Researcher: The target is an HTH arsR-type domain-containing protein: MAKYFPATSEVFQALGDPTRCAIVSALGHGEQSVSALAAPFDMALPSFMKHLAVLERCGLIRTSKLGRTRTCELVPDGLTQAGQWLASQRAMWEKRSDRMANFVENLHVEEQTHGKRRRRS

The starting design is a nanobody: QVQLQESGGGLVQPGGSLRLSCAASGFTDSEQLMYWVRQAPGEGREWVSVIWADGDMIYYADSVKGRFTIARDNVKNTLYLLMDSLKSDDTAVYYCAAERDPNNIDLEDDHWGQGTQVTVSS

How does it sit on the target?

Modeller: Every structure and outcome here is a prediction, with no binding measurements behind it. Numbering runs sequentially along each chain, not by an antibody scheme. The binder's Leu33, Tyr35, Trp47, Val50, Trp52 and Tyr59 cover a largely helical patch around target Pro46 and Met49. In CDR2, Asp54 and Asp56 form salt bridges with target Arg70, while CDR3 gathers around target Lys50.

Researcher: Leu107 in CDR3 rests against target Pro46 and Lys50. Is L107N a favourable swap for binding?

Modeller: No, it is predicted to be unfavourable, so leucine stays. The design has no reliable placement on the target, which leaves no new contacts to examine. A polar amide is probably a poor substitute for leucine against the proline ring and the lysine's carbon chain.

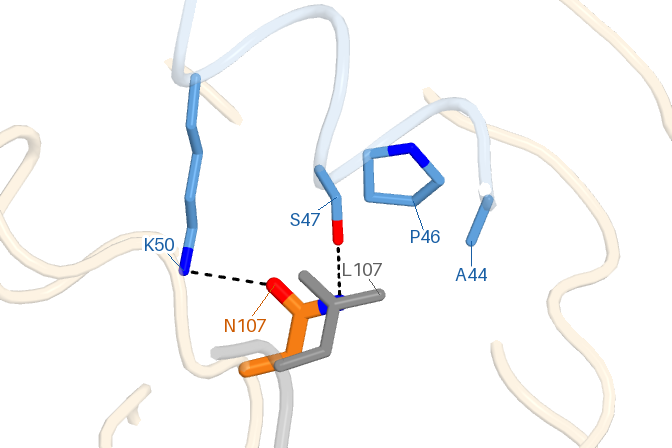
L107N near target Pro46 and Lys50, with the old side chain in gray, the new one in orange and target residues in blue. Each close-up shows one of several predicted models, with close polar atoms joined by dashes; the text follows the consensus of the predictions, so the two can differ.

Researcher: Binder Asp56 pairs with target Arg70, and Ile105 in CDR3 lies against target Lys50 and His51. What do D56S and I105E together do to affinity?

Modeller: They raise predicted affinity, and both carry forward. Ser56 trades the salt bridge for a backbone hydrogen bond with Arg70. Glu105 hydrogen bonds to target Thr19 and His51, makes a backbone hydrogen bond with Ser47, and touches Met43 and His51. Binder Trp52 also reaches target Leu52 and Glu56. The polar network may outweigh Glu105's closeness to the negative target Asp17, but this design cannot separate the two swaps.

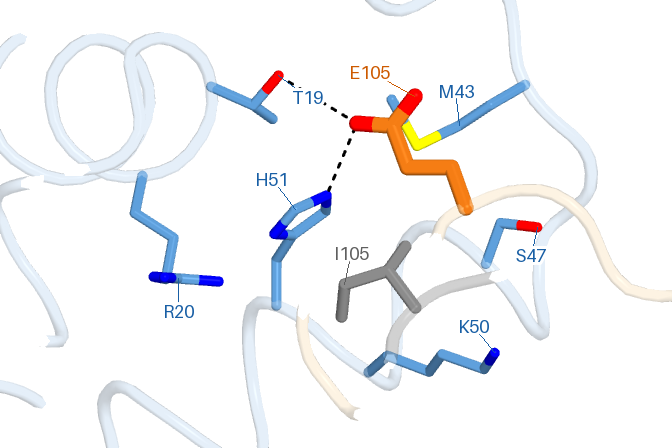
I105E among target Thr19, Met43, Ser47, Lys50 and His51.

Researcher: Binder Leu107 now touches target Pro46 and Ser47. Would L107F improve on the best design so far?

Modeller: No, the prediction is a large setback, with no dependable bound arrangement. Phenylalanine keeps the position hydrophobic, so its larger, rigid ring may simply fit badly at the start of this target helix.

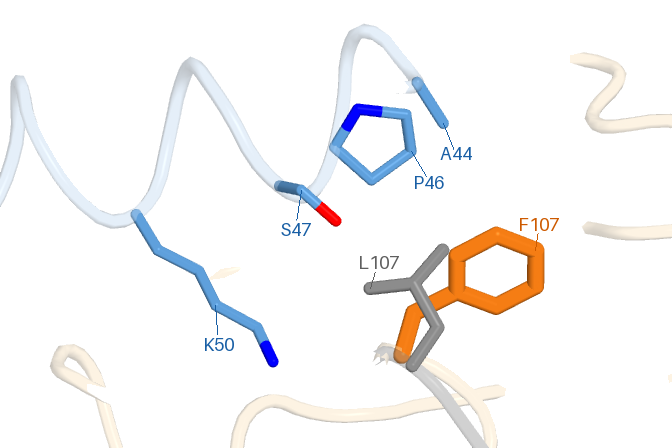
L107F beside target Ala44, Pro46, Ser47 and Lys50.

Researcher: Pro102 in CDR3 leans on target Val54. Is P102Q a favourable change?

Modeller: No, it is modelled as strongly unfavourable, and where the binder sits becomes uncertain. Proline offers a small nonpolar surface and restricts the backbone. A flexible, polar glutamine may lose both the fit against valine and the loop's shape.

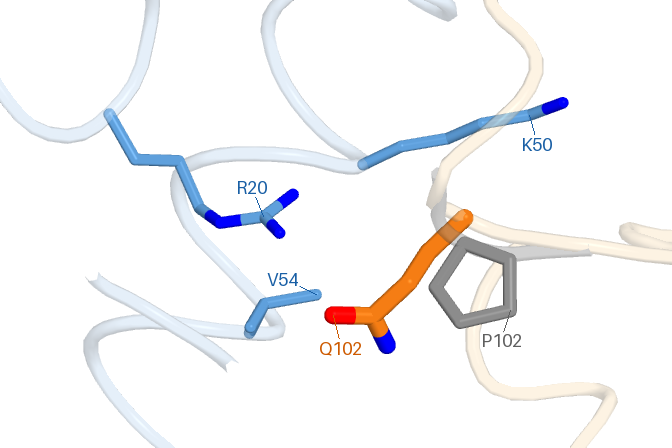
P102Q laid onto the earlier design's pose, with target Arg20, Lys50 and Val54.

Researcher: Gln32 in CDR1 touches target Ala53, and binder Glu105 bonds with target Thr19, Ser47 and His51. What do Q32E and E105M do to affinity?

Modeller: They reduce predicted affinity, so neither is kept. Glu32 finds no lasting partner. Met105 keeps the backbone bond with Ser47 and lies against target Lys50 and His51, but the hydrogen bonds to Thr19 and His51 disappear. Binder Trp52 also loses target Leu52 and Glu56. The missing polar bonds are a plausible cause, though either swap could contribute.

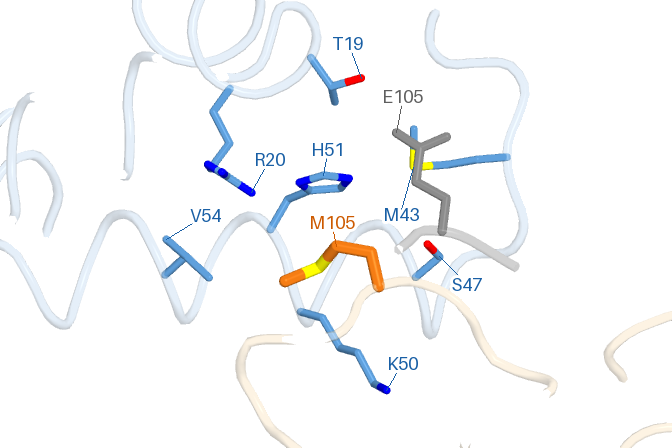
E105M with target Thr19, Ser47, Lys50 and His51.

Researcher: Tyr35 in CDR1 sits against target Pro46. Would moving to Y35R give a better binder?

Modeller: No, a large setback is expected, and no trustworthy complex emerges. Aromatic rings pack well against proline. Arginine would replace that ring with a positive charge beside a nonpolar patch, which probably suits it poorly.

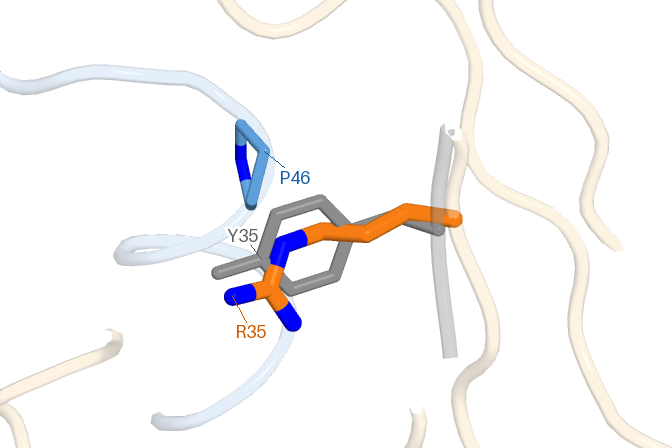
Y35R next to target Pro46.

Researcher: Asp110 in CDR3 forms a salt bridge with target Lys50. Is D110S favourable for binding?

Modeller: No, it is predicted to be very unfavourable. The binder cannot be placed with confidence. Serine is neutral and cannot balance the lysine's charge, which suggests that the salt bridge helps anchor CDR3.

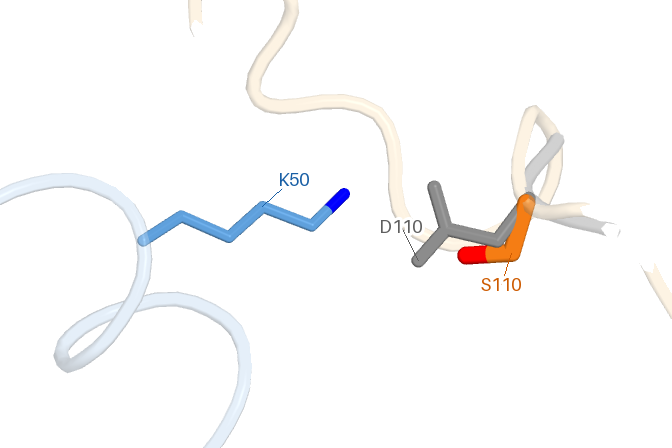
D110S laid onto the earlier design's pose, with target Lys50.

Researcher: Binder Glu105 hydrogen bonds to target Thr19 and His51, but lies near the like charge of Asp17. How does E105L affect affinity?

Modeller: It sharply reduces computed affinity, leaving no credible pose to inspect. Leucine removes the repulsion, but its side chain cannot hydrogen bond. That may be only part of the reason, since the nonpolar isoleucine and methionine both allow a defined pose here.

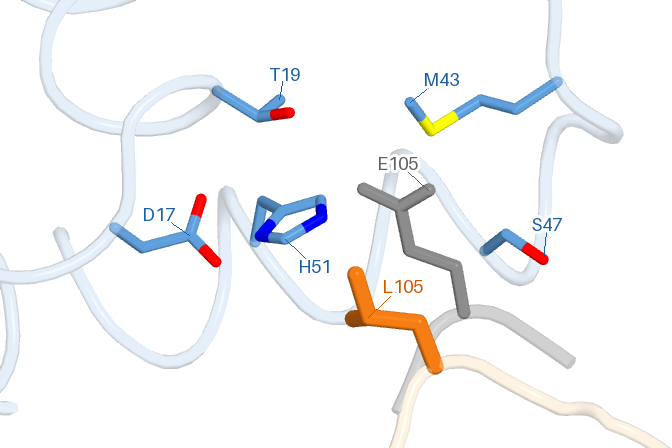
E105L laid onto the earlier design's pose, with target Asp17, Thr19, Met43, Ser47 and His51.

Researcher: Would E105Q, putting an amide in place of that same carboxylate by target Thr19 and His51, improve on the best design so far?

Modeller: No, it is a predicted setback, so glutamate stays. Gln105 hydrogen bonds to target Arg20, keeps the backbone bond with Ser47 and touches Lys50 and His51. It loses the hydrogen bonds to Thr19 and His51, and binder Trp52 again loses target Leu52 and Glu56. The site seems to prefer the carboxylate even to a neutral group of similar shape.

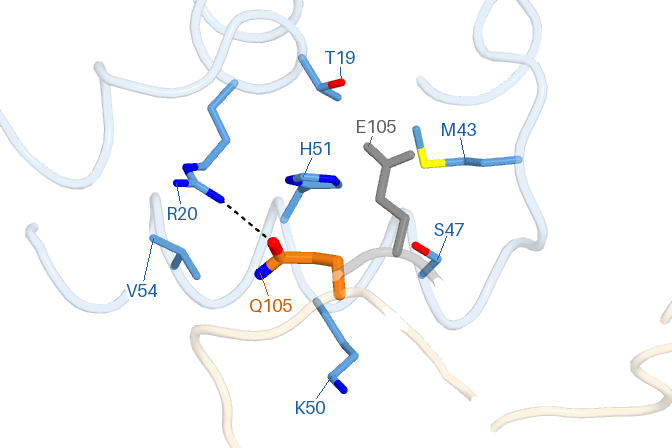
E105Q among target Thr19, Arg20, Ser47, Lys50 and His51.

Researcher: Ser56 in CDR2 has a backbone hydrogen bond with target Arg70. Is S56Y a favourable swap?

Modeller: No, it is computed to be highly unfavourable. Tyr56 only grazes Arg70. Further away, binder Leu33 loses target Lys50, and binder Glu105 loses its bond to target Thr19. A bulky ring beside this target strand may shift the whole binder.

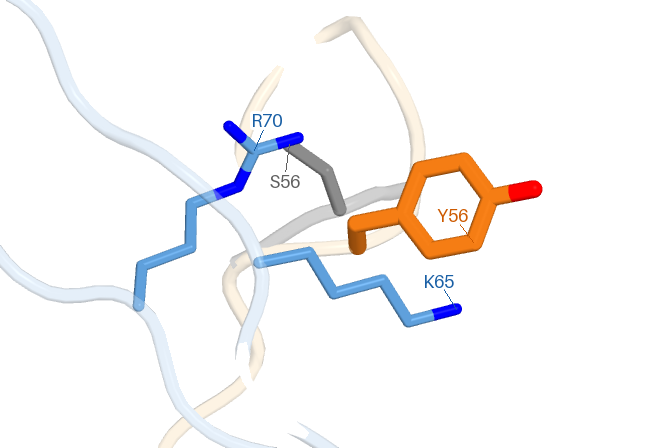
S56Y with target Lys65 and Arg70, the old binder laid onto the new pose.

Researcher: Glu99 in CDR3 lies against target Lys50. What does E99P do to affinity?

Modeller: It raises predicted affinity, making this the best design so far. Pro99 still touches Lys50, and binder Asp110 now packs against that lysine as well as pairing with its charge. Binder Glu105 is also no longer close to target Asp17 in this design. Proline may hold the base of the loop in a shape that fits around the lysine.

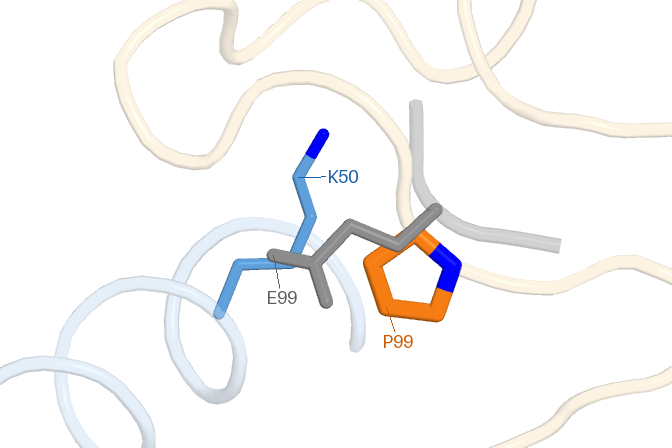
E99P beside target Lys50.

Researcher: With Pro99 carried forward, binder Leu107 still meets target Pro46 and Ser47. Would L107P be an improvement?

Modeller: No, the prediction is a setback. Pro107 only brushes Ser47, and binder Asp110 loses its added packing against target Lys50. Proline probably lacks leucine's reach, and its backbone restraint may not suit this part of the loop.

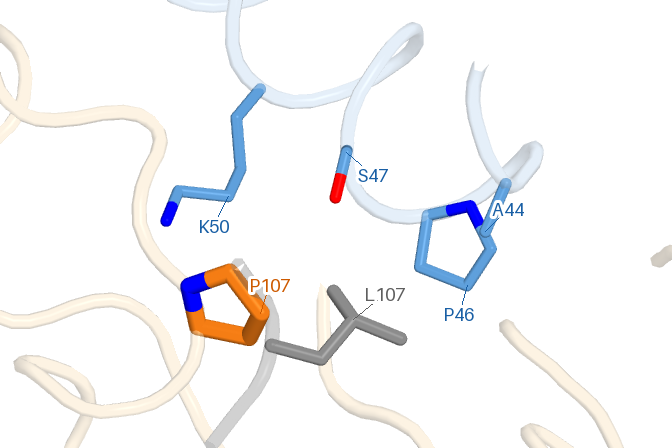
L107P near target Ala44, Pro46, Ser47 and Lys50.

Researcher: Binder Pro99 touches target Lys50, and binder Leu107 touches target Pro46 and Ser47. Are P99T and L107I favourable together?

Modeller: No, the pair is predicted to be strongly unfavourable. Thr99 hardly reaches Lys50, and Ile107 only skims Ser47 and Lys50. Binder Pro102 loses target Val54, and binder Asp110 loses its packing on Lys50. Two side chains that branch near the backbone may reshape CDR3, but neither can be blamed alone.

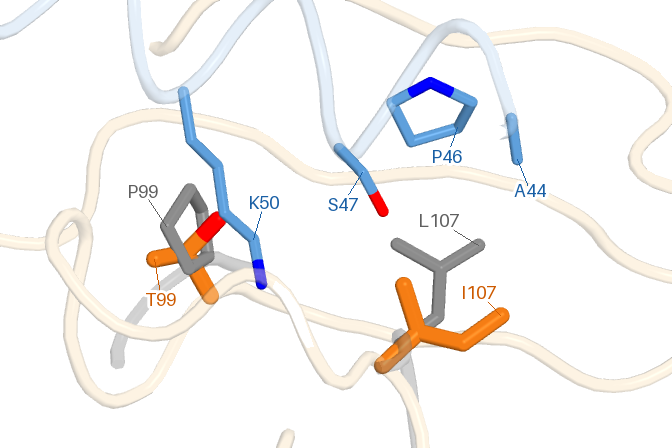
L107I and P99T with target Ala44, Pro46, Ser47 and Lys50.

Researcher: Asp29 in CDR1 makes only glancing contact with target Arg57. What does D29F do to affinity?

Modeller: It raises modelled affinity, and the swap is kept. Yet Phe29 has no consistent contact with the target. Binder Leu107 gains target Ala44, while binder Gln32 and Met57 lose target Ala53 and Met49, respectively. These contacts do not explain the gain, though an indirect effect on CDR1's shape is possible.

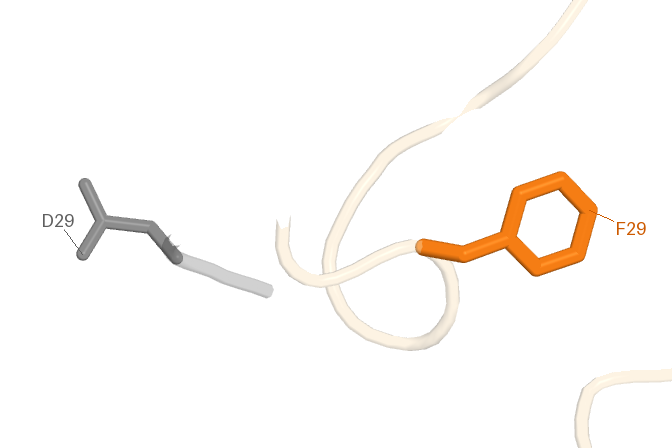
D29F, the old binder laid onto the new pose, with no target residue close enough to be drawn.

Researcher: Leu33 in CDR1 nestles against target Met49 and Lys50. Would adding L33Y improve the best design so far?

Modeller: No, it is expected to be a large setback. Tyr33 hydrogen bonds to the backbone of target Pro46 and Lys50 and touches Met49, Lys50 and Ala53. However, binder Val50, Pro99 and Pro102 lose target Pro46, Lys50 and Val54, respectively. The larger ring appears to make its own contacts at the cost of pushing its neighbours off the helix.

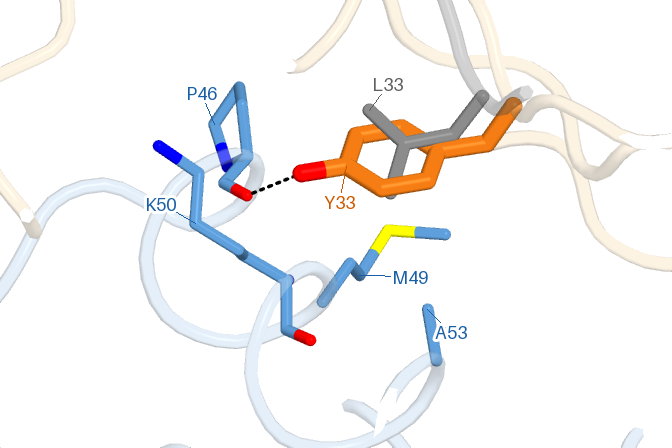
L33Y against target Pro46, Met49, Lys50 and Ala53.

Researcher: Tyr59 in CDR2 covers target Val34, Leu45 and Met49. Is Y59W favourable for binding?

Modeller: No, it is predicted to be unfavourable. Trp59 keeps those partners and adds target Arg70, but binder Leu33, Trp47 and Val50 lose target Lys50, Ala44 and Met49, respectively. The extra bulk probably disturbs the surrounding fit.

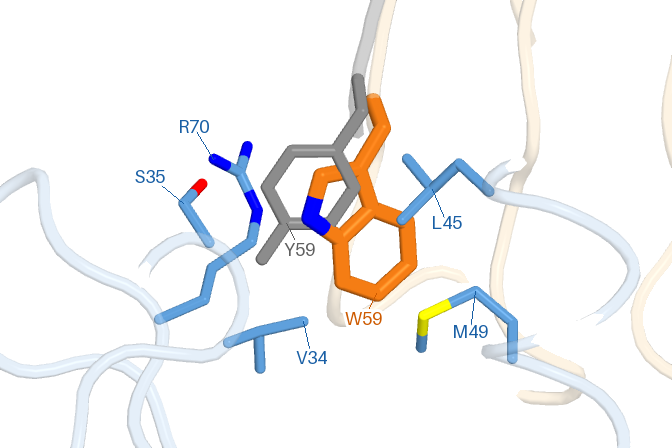
Y59W with target Val34, Leu45, Met49 and Arg70.

Researcher: For that same tyrosine over target Val34, Leu45 and Met49, what does Y59F do to affinity?

Modeller: It leaves predicted affinity about the same, so tyrosine stays. Phe59 touches the same residues, and binder Ser56 regains a backbone hydrogen bond with target Arg70 that is absent from the best design so far. The six-membered ring seems to do the work on this hydrophobic patch, with little help from the hydroxyl.

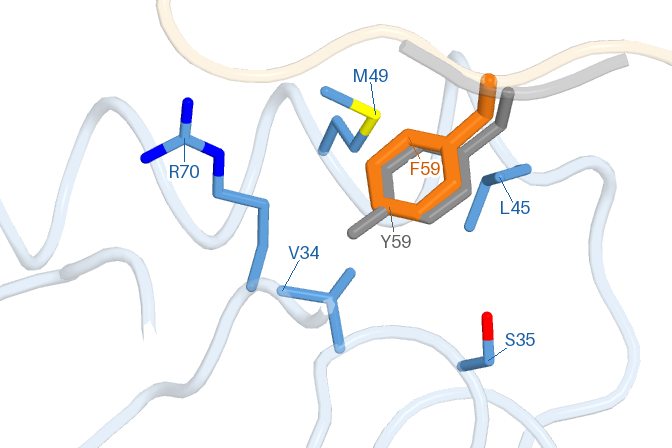
Y59F with target Val34, Leu45, Met49 and Arg70.

Researcher: Which design ranks highest overall?

Modeller: The one carrying D29F, D56S, E99P and I105E: QVQLQESGGGLVQPGGSLRLSCAASGFTFSEQLMYWVRQAPGEGREWVSVIWADGSMIYYADSVKGRFTIARDNVKNTLYLLMDSLKSDDTAVYYCAAPRDPNNEDLEDDHWGQGTQVTVSS

It is predicted to bind far better than the starting design, and its interface is modelled with confidence.

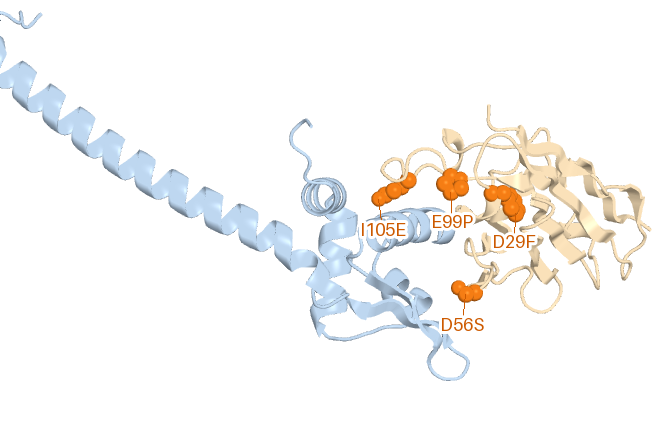
The whole final complex, with the target in pale blue, the binder in pale orange and the side chains that differ from the start as orange spheres.

Researcher: What does this target want from a binder?

Modeller: The predictions favour a closely fitted nonpolar surface over target Pro46, Met49 and their neighbours. The binder supplies it with aliphatic side chains at 33 and 50 and aromatic ones at 35, 47, 52 and 59, where the last can be tyrosine or phenylalanine. Binder Ser56 and Met57 lie against target Arg70, and a small side chain at 56 fares much better than tyrosine.

In CDR3, they favour prolines at 99 and 102 and an acidic Asp110, all around target Lys50. At binder position 105, they favour glutamate bonding with target Thr19 and His51, even though target Asp17 is close again in the final complex. Leucine at 107 ranks above every replacement tried. Phe29 in CDR1 is favoured too, for no reason visible at the interface.

They argue against extra bulk at binder positions 33, 56, 59 and 107, arginine at 35, and removing the negative charge at 105 or 110. A side chain that adds contacts can still lower predicted affinity when its neighbours lose theirs.